# Side chains at the interface of a minibinder and an actinomycete protein

A histidine on a loop, flanked by tyrosine and methionine, marked the binding site on this target, a cytoplasmic protein from Actinomycetes. Both helices of a 67-residue minibinder lay against it.

Target sequence: MDTSVQDRAAARTQKLPGAELTHPFGEDWGVWKVCGKVFMLQTQITGEPLVILKSAPMEARALKQAHESITPGYHMNKKHWISLTPGGDMDPRLVDDLVTESYLLVVEKLPRSERPVDPDTFGQPTNGEAK

Starting binder: PLSRREQERIFLRWLVQEYRDEIEYYERALAEAEDEEEKAELAEIVREDKEDYAEALRRLRRHLRQQ

Folding the sequences together gives this model.
Amino acid sequence: MDTSVQDRAAARTQKLPGAELTHPFGEDWGVWKVCGKVFMLQTQITGEPLVILKSAPMEARALKQAHESITPGYHMNKKHWISLTPGGDMDPRLVDDLVTESYLLVVEKLPRSERPVDPDTFGQPTNGEAK
Amino acid sequence: PLSRREQERIFLRWLVQEYRDEIEYYERALAEAEDEEEKAELAEIVREDKEDYAEALRRLRRHLRQQ
């Protein structure tokens, strides 16, 4: 079983401020939340490792068109959710960007005082200016 | 270990409850909001959550009717 996309997504998520992993209904699902709101799910119950993310509707449509390994969100509203599966079209940087985008889509809906990052500037390229 | 069908049922029940909780949260925030732009943003969040809730509920009902 190729777990590369799940492993990459998990590694990225662990670096996102305020991201917390939960298992609300058992070991077969990982549910990542920021301030109590879901932005990523992980499971293998389909027989293949899935990462399920939020995406803006126009971007979700474009991603699914461009990538065989990006499909509608498993049991989710396909306008708002995508599923990532392993494949040669799943560049690690794309995985990182999609995870970060899902997180930021949730953060921007939080009250400003509860946002762990500024969604307008977080993830902007600073070329080695780590903080 | 639970079967795939059992996992899907548990997931769908959880998802329905998550959307109910989120809708209640944002409906309260909307009722308390005073700024018109904030009201519009919260109303849109509620509409999107209700769409997702309805889809989750349809999927759960379909799942429960299958043998």

Every structure and effect on binding described here was computed rather than measured. Each candidate was made from, and compared with, the best binder so far, called the template. Substituted positions always belong to the binder.

## Candidate 1

The substitutions were F to M at position 11, L to N at 12, Y to E at 26 and E to M at 48. Binder F11 had nestled among target F25, W29, L41, H75 and M76. Binder L12 had touched target H75, while Y26 and E48 had engaged target K109.

With these substitutions, the modelled complex seemed far more loosely bound. No reliable pose emerged. Losing aromatic packing and a salt bridge together may have been responsible.

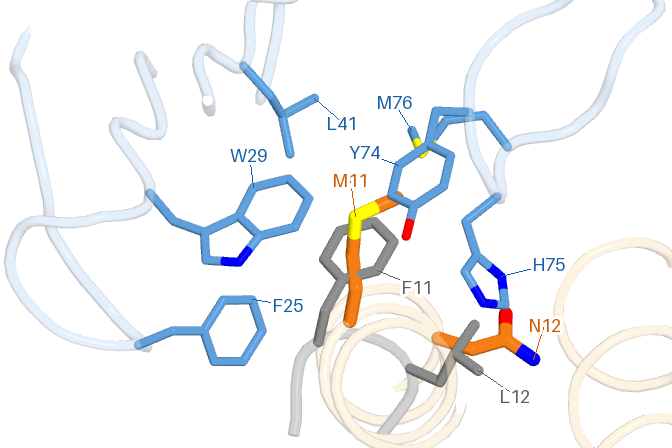
F to M at position 11 and L to N at 12 near target F25, W29 and H75, with old side chains gray, new ones orange and target residues blue. Here and below, any dashes link polar atoms that lie close in one sampled model; a bond that most other predictions lack is treated as absent in the text.

## Candidate 2

This candidate combined E to V at position 8, F to Y at 11, Y to A at 25 and Y to H at 26. Binder E8 had hydrogen-bonded to target Y74, and F11 had filled its hydrophobic pocket. Binder Y26 had leaned on target K37, which Y25 only grazed.

Introduced into this binder, the set was a predicted setback. Binder V8 touched target H75, and H26 lacked the contact with target K37. Binder Y11 bonded to the backbone of target Y74 but left L41 and M76, suggesting that accommodating a hydroxyl cost nonpolar packing.

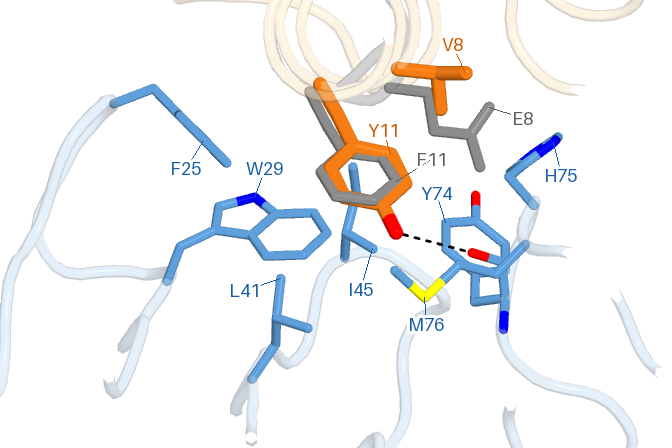
F to Y at position 11 and E to V at 8 near target L41, Y74, H75 and M76.

## Candidate 3

W to F at position 14 accompanied D to W at 52. Binder W14 had covered target P24, F25, V31, V38 and L41, while D52 had hydrogen-bonded to target N77 and H80.

Following these substitutions, predicted binding was sharply reduced. The binder could not be placed with confidence. A smaller ring at 14 may have covered too little surface, or a bulky one at 52 may have crowded a polar site.

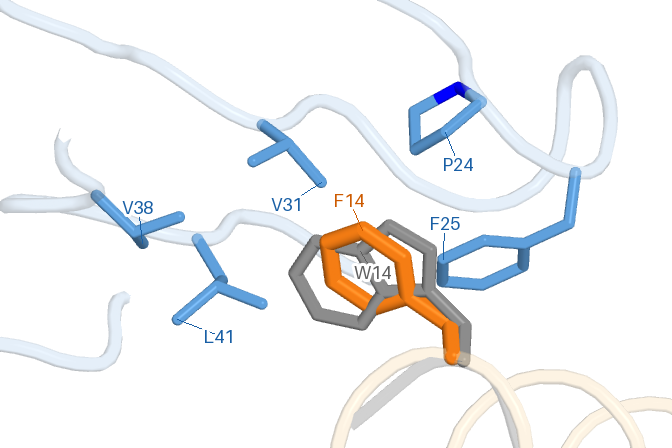
W to F at position 14, overlaid on the template's pose near target P24, F25 and V31.

## Candidate 4

F to D at position 11 and Y to Q at 26 replaced the ring in the target's F25 and W29 pocket and the ring against target K37.

As for this pair, the binder was expected to hold far more loosely. No dependable pose resulted. Burying a carboxylate among nonpolar groups is costly, making binder D11 a plausible cause, though it was not tested alone.

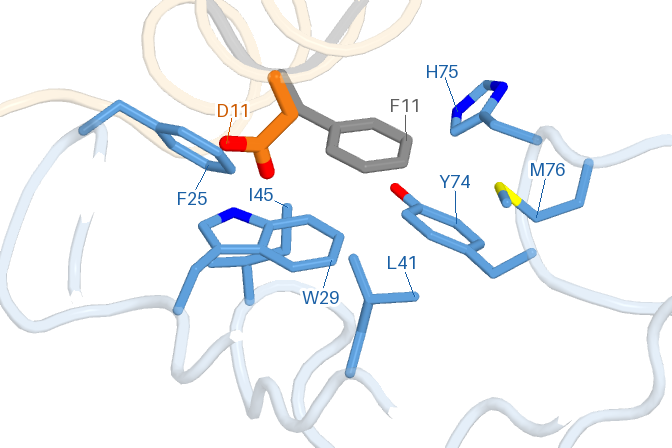
F to D at position 11, overlaid on the template's pose near target F25, W29 and M76.

## Candidate 5

Here the substitutions were E to K at position 22, I to L at 45, E to D at 48 and E to Q at 55. Binder E22 had touched target K37, and E55 target N77. Binder I45 had rested on target K109, the salt-bridge partner of binder E48.

With these changes, the predicted complex seemed more loosely bound. Binder K22, L45 and Q55 kept their predecessors' partners, but D48 scarcely reached target K109, and binder D52 lost its bond to target H80. Aspartate at 48 was probably too short for the salt bridge.

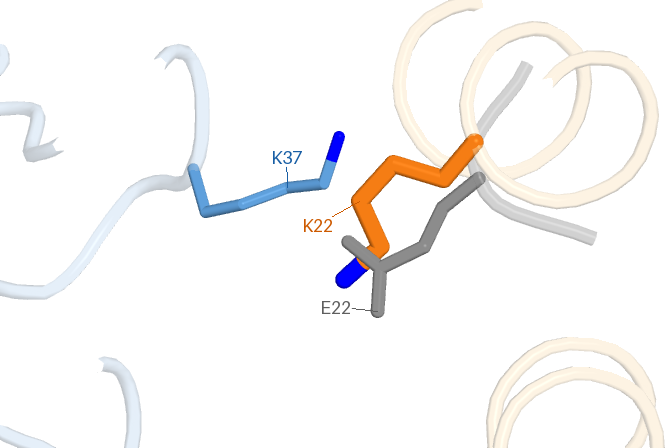
E to K at position 22 beside target K37.

## Candidate 6

R to T at position 4 came with E to F at 8. The arginine had lain against target T46, and the glutamate had hydrogen-bonded to target Y74.

In this binder, the pair was a setback for computed binding. Binder T4 only brushed target I45. Binder F8 settled on target Y74 and H75, perhaps displacing binder F11 and L12, which both lost that histidine. The bond from binder D52 to target H80 also disappeared.

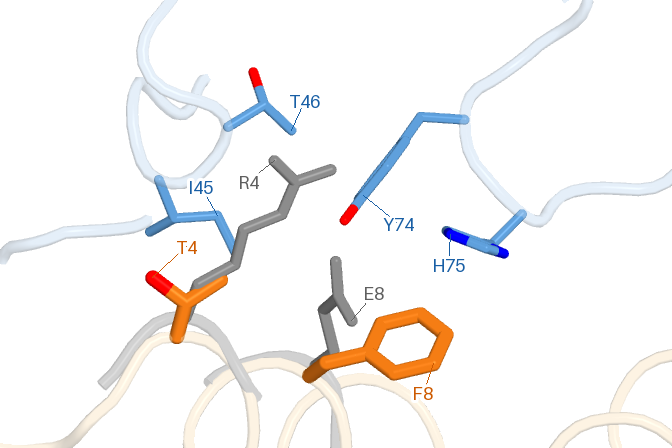
E to F at position 8 and R to T at 4 near target I45, T46, Y74 and H75.

## Candidate 7

W to L at position 14 and D to Y at 52 replaced the indole over target P24, F25 and V31 and the carboxylate bonded to target N77 and H80.

Following this pair, modelled binding was greatly reduced, with no trustworthy pose. As in candidate 3, lost hydrophobic coverage could not be separated from added bulk at a polar site.

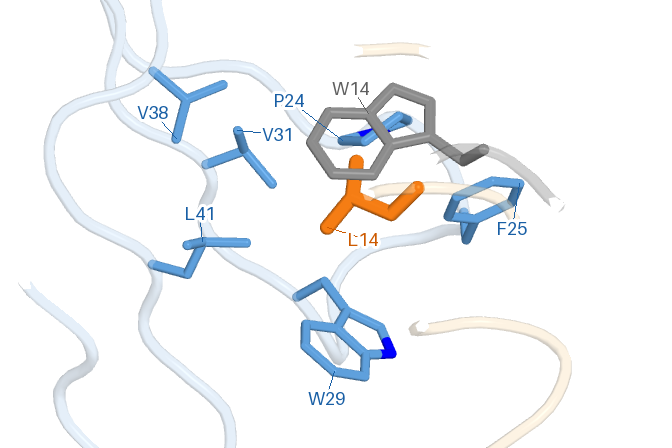
W to L at position 14 near target P24, F25 and V31.

## Candidate 8

This candidate carried R to L at position 4, Q to M at 7, E to Q at 37 and D to E at 52. Binder R4 had touched target T46, Q7 target D28 and I45, and D52 target N77 and H80. Binder E37 had no regular partner.

With this set, the binder was predicted to hold more tightly, and it became the template. Binder L4 and M7 both lay against target I45. Binder E52 kept the hydrogen bonds and added packing on target N77, while binder E8 gained a bond to target H75. Nonpolar cover for the isoleucine and glutamate's longer reach may both have helped.

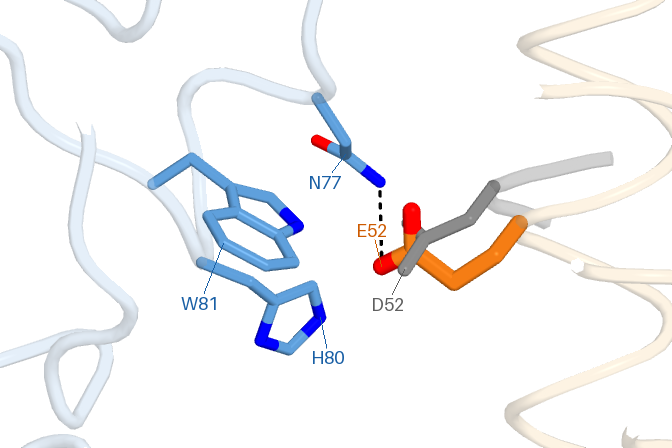
D to E at position 52 near target N77, H80 and W81.

## Candidate 9

The substitutions were L to F at position 4, W to Y at 14, I to D at 45 and E to K at 52. The old residues had contacted, respectively, target I45, the patch around F25, K109, and N77 with H80.

With these substitutions, the modelled complex seemed much looser. Its pose was too uncertain to read, but shrinking the ring at 14 and reversing the charge at 52 were reasonable suspects.

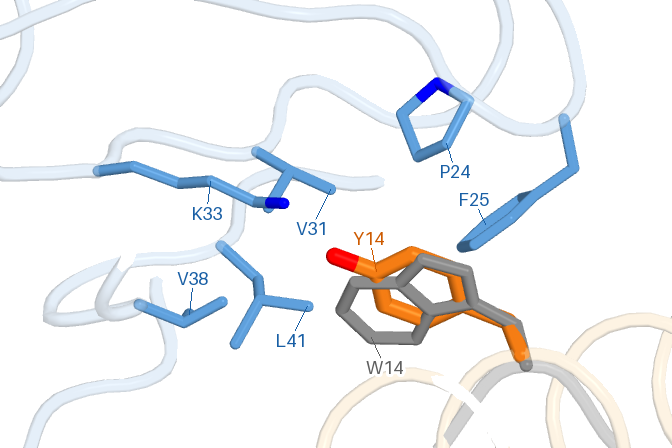
W to Y at position 14 near target P24, F25 and V31.

## Candidate 10

E to Y at position 8, I to Y at 45 and E to Y at 48 joined E to S at 55. Binder E8 had bonded to target Y74 and H75, binder I45 and E48 had engaged target K109, and E55 had touched target N77.

Introduced together, these were a large predicted setback. Binder Y45 bonded to the backbone of target E108, and Y48 to target H80, which binder E52 released. Binder Y8 merely rested on target H75, and S55 lost contact. The new bonds apparently could not repay the loss of the glutamates' interactions.

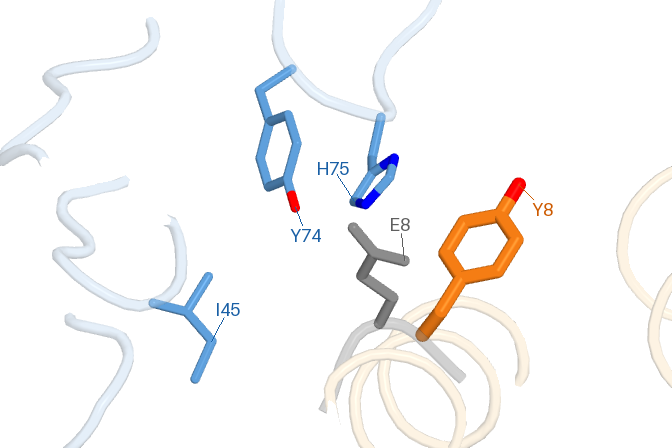
E to Y at position 8 near target Y74 and H75.

## Candidate 11

E to D at position 38 changed a residue with no lasting target contact, and I to T at 45 changed one resting on target K109.

Following these substitutions, predicted binding was enhanced, and both entered the template. Binder D38 formed a salt bridge with target R112, and binder E41 paired with target R112 and R115. Binder T45 only skimmed target K109, and Y26 lost its bond to that residue's backbone. The added charge pairing probably outweighed these losses.

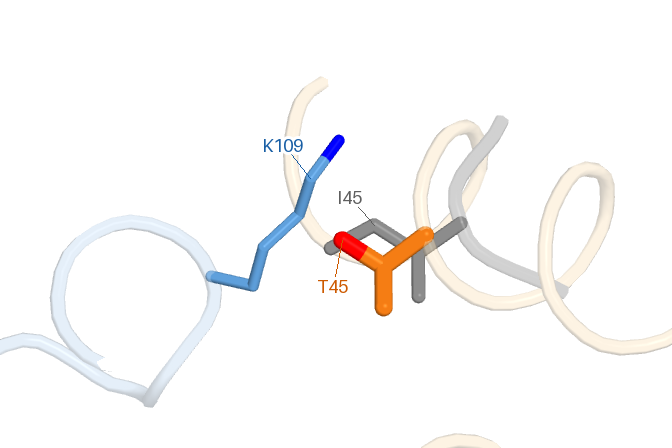
I to T at position 45 beside target K109.

## Candidate 12

A to V at position 29 came with R to M at 59. The alanine had hardly reached target P111. The arginine had lain on target H75 and M76, bonding to the latter's backbone.

For this pair, the prediction was tighter binding, and the candidate became the template. Binder V29 met target P111, while M59 kept the arginine's packing without its charge, so better nonpolar fit was a likely contributor. Binder E22 also gained a salt bridge to target K37, and Y25 a hydrogen bond to target E114, although binder W14 left target V38 and L41.

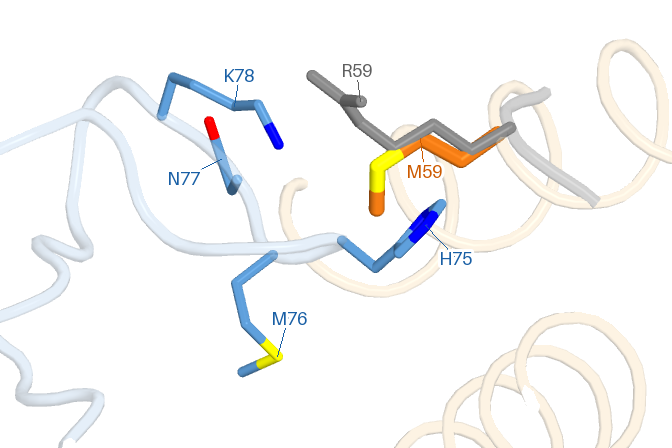
R to M at position 59 near target H75 and M76.

## Candidate 13

I to V at position 10 shortened a side chain touching target F25. E to Q at 41 neutralized one paired with target R112 and R115.

With both, the modelled complex seemed about as tightly bound, and the template stayed. Binder V10 still touched target F25, and Q41 hydrogen-bonded to target R115 and the K109 backbone. Binder D35 picked up a salt bridge to target R112, possibly compensating for the lost charge.

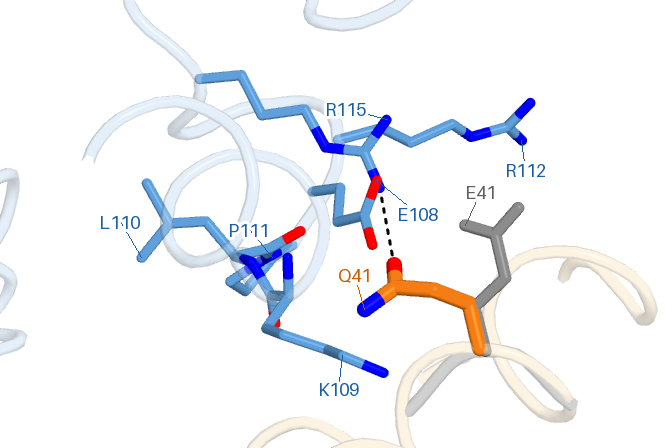
E to Q at position 41 near target K109, R112 and R115.

## Candidate 14

The substitutions were E to Q at position 6, M to Q at 7, D to T at 49 and H to N at 63. Binder E6 had no consistent partner. Binder M7 had touched target I45, D49 had paired with target K37, and H63 had grazed target H75.

In this binder, they were a major setback for predicted binding. Binder Q7 still met target I45, but Q6, T49 and N63 made no sustained contact. Binder E22 also lost its salt bridge, and packing on target P111 and E114 diminished. Stripping target K37 of its acidic partners may have mattered most.

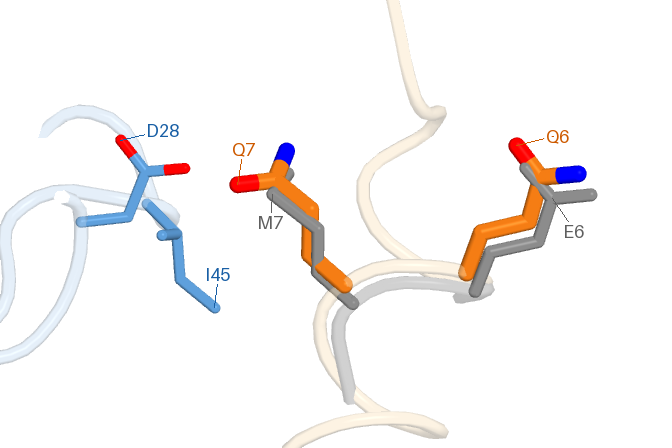
M to Q at position 7 and E to Q at 6, shown with target D28 and I45.

## Candidate 15

F to Y at position 11 and W to F at 14 altered the rings around target F25. E to D at 22 and E to K at 41 altered the acids paired with target K37 and with target R112 and R115, respectively.

Following these substitutions, computed binding was greatly reduced. Binder Y11 again bonded to the backbone of target Y74 and left L41 and M76, whereas binder F14 kept the tryptophan's partners. The salt bridges from 22 and 41 vanished, and binder K41 sat near target R115. Pocket disruption and charge repulsion plausibly combined.

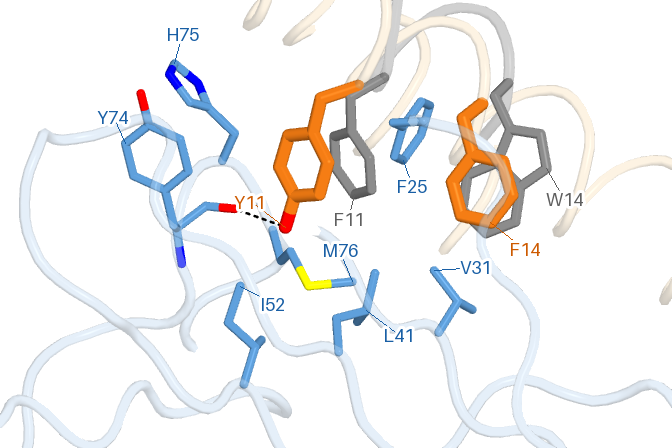
F to Y at position 11 and W to F at 14 near target F25, V31, Y74 and H75.

## Candidate 16

This candidate combined I to V at position 10, L to M at 12, E to S at 18 and E to K at 22. The nonpolar residues had touched target F25 and H75, and the glutamates had formed salt bridges with target K33 and K37.

This binder was expected to bind much like the template, which was retained. Binder V10 and M12 preserved the packing, S18 lost contact, and K22 lay against target G36. These salt bridges appeared dispensable, perhaps because binder D49 remained available to target K37.

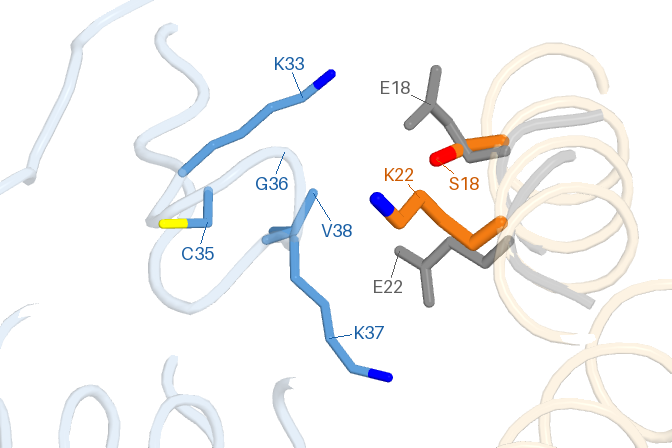
E to K at position 22 and E to S at 18 near target K33, G36 and K37.

## Candidate 17

E to F at position 52 accompanied M to K at 59. The glutamate had hydrogen-bonded to target N77, and the methionine had covered target H75 and M76.

With this pair, the predicted complex seemed far more loosely bound. Binder F52 touched target N77 and H80 without hydrogen bonding, while binder K59 traded packing on target M76 for a backbone bond. Contacts with target P111 and E114 also thinned. The loop seemed to prefer a polar partner at 52, though the lysine could have contributed.

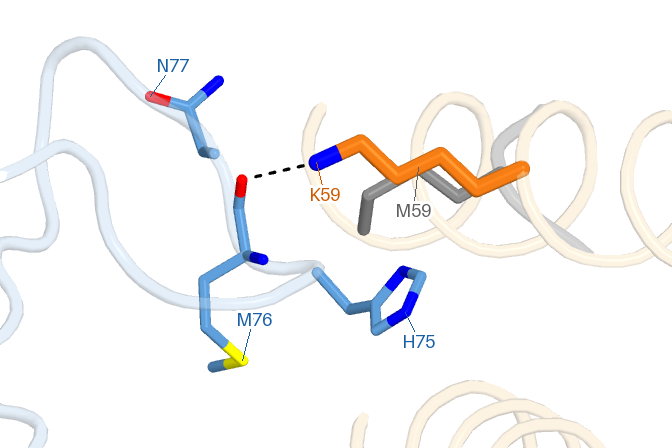
M to K at position 59 near target H75, M76 and N77.

## Candidate 18

The substitutions were E to Q at position 8, F to V at 11, L to S at 15 and V to R at 29. The old residues had contacted, respectively, target Y74 and H75, the hydrophobic pocket, M76 and P111.

Introduced into this binder, they were a severe predicted setback. No convincing pose remained. Smaller side chains at 11 and 15 probably left the hydrophobic centre underfilled.

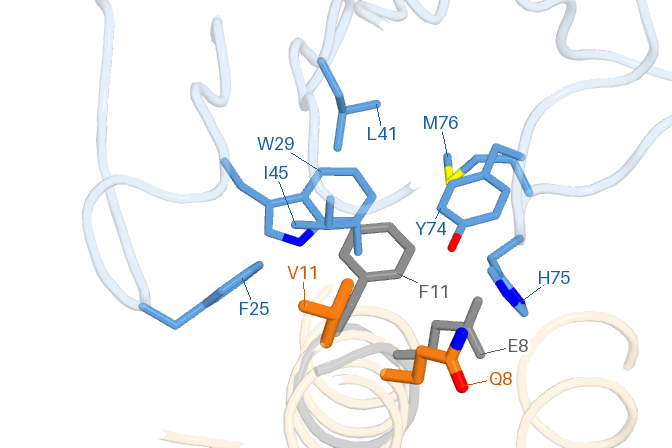
F to V at position 11 and E to Q at 8, overlaid on the template's pose near target F25, Y74 and H75.

## What the predictions favored

Candidate 12 was the best overall, with far better predicted binding than the start. It carried R to L at position 4, Q to M at 7, A to V at 29, E to Q at 37, E to D at 38, I to T at 45, D to E at 52 and R to M at 59.

Final binder: PLSLREMERIFLRWLVQEYRDEIEYYERVLAEAEDEQDKAELAETVREDKEEYAEALRMLRRHLRQQ

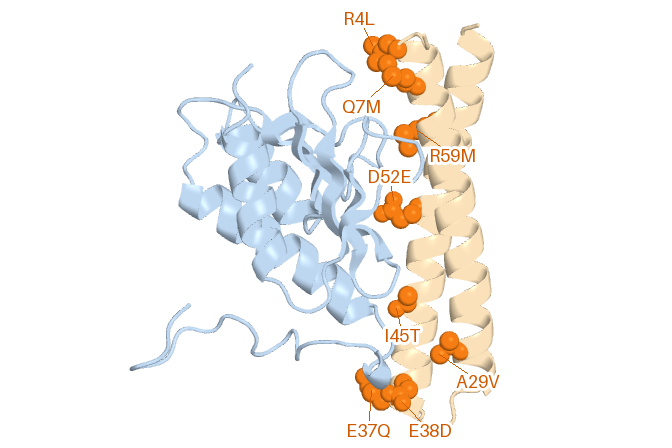
The whole final complex, with the target pale blue, the binder pale orange and side chains differing from the start as orange spheres.

Because substitutions always came in groups, preferences at single positions remained inferences. The predictions favored an aromatic centre, with binder F11 among target F25, W29, L41, H75 and M76, and binder W14 over target P24, F25 and V31. Around it, they favored nonpolar side chains at binder positions 4 and 7 for target I45, at 12, 15 and 59 for target H75 and M76, and at 29 for target P111.

The favored polar contacts were largely acidic: glutamate at 8 and 52 for the target's Y74 to N77 loop, glutamate at 48 for target K109, aspartate at 49 for target K37, and acids around 38 and 41 for target R112 and R115. Binder positions 18 and 22 appeared more forgiving, as did conservative substitutions at 10, 12 and 41.

The predictions argued against replacing binder F11 or W14, even with similar rings, and against removing the acid at 8 or 49, shortening it at 48, putting an aromatic residue at 52, or placing lysine at 41 or 52.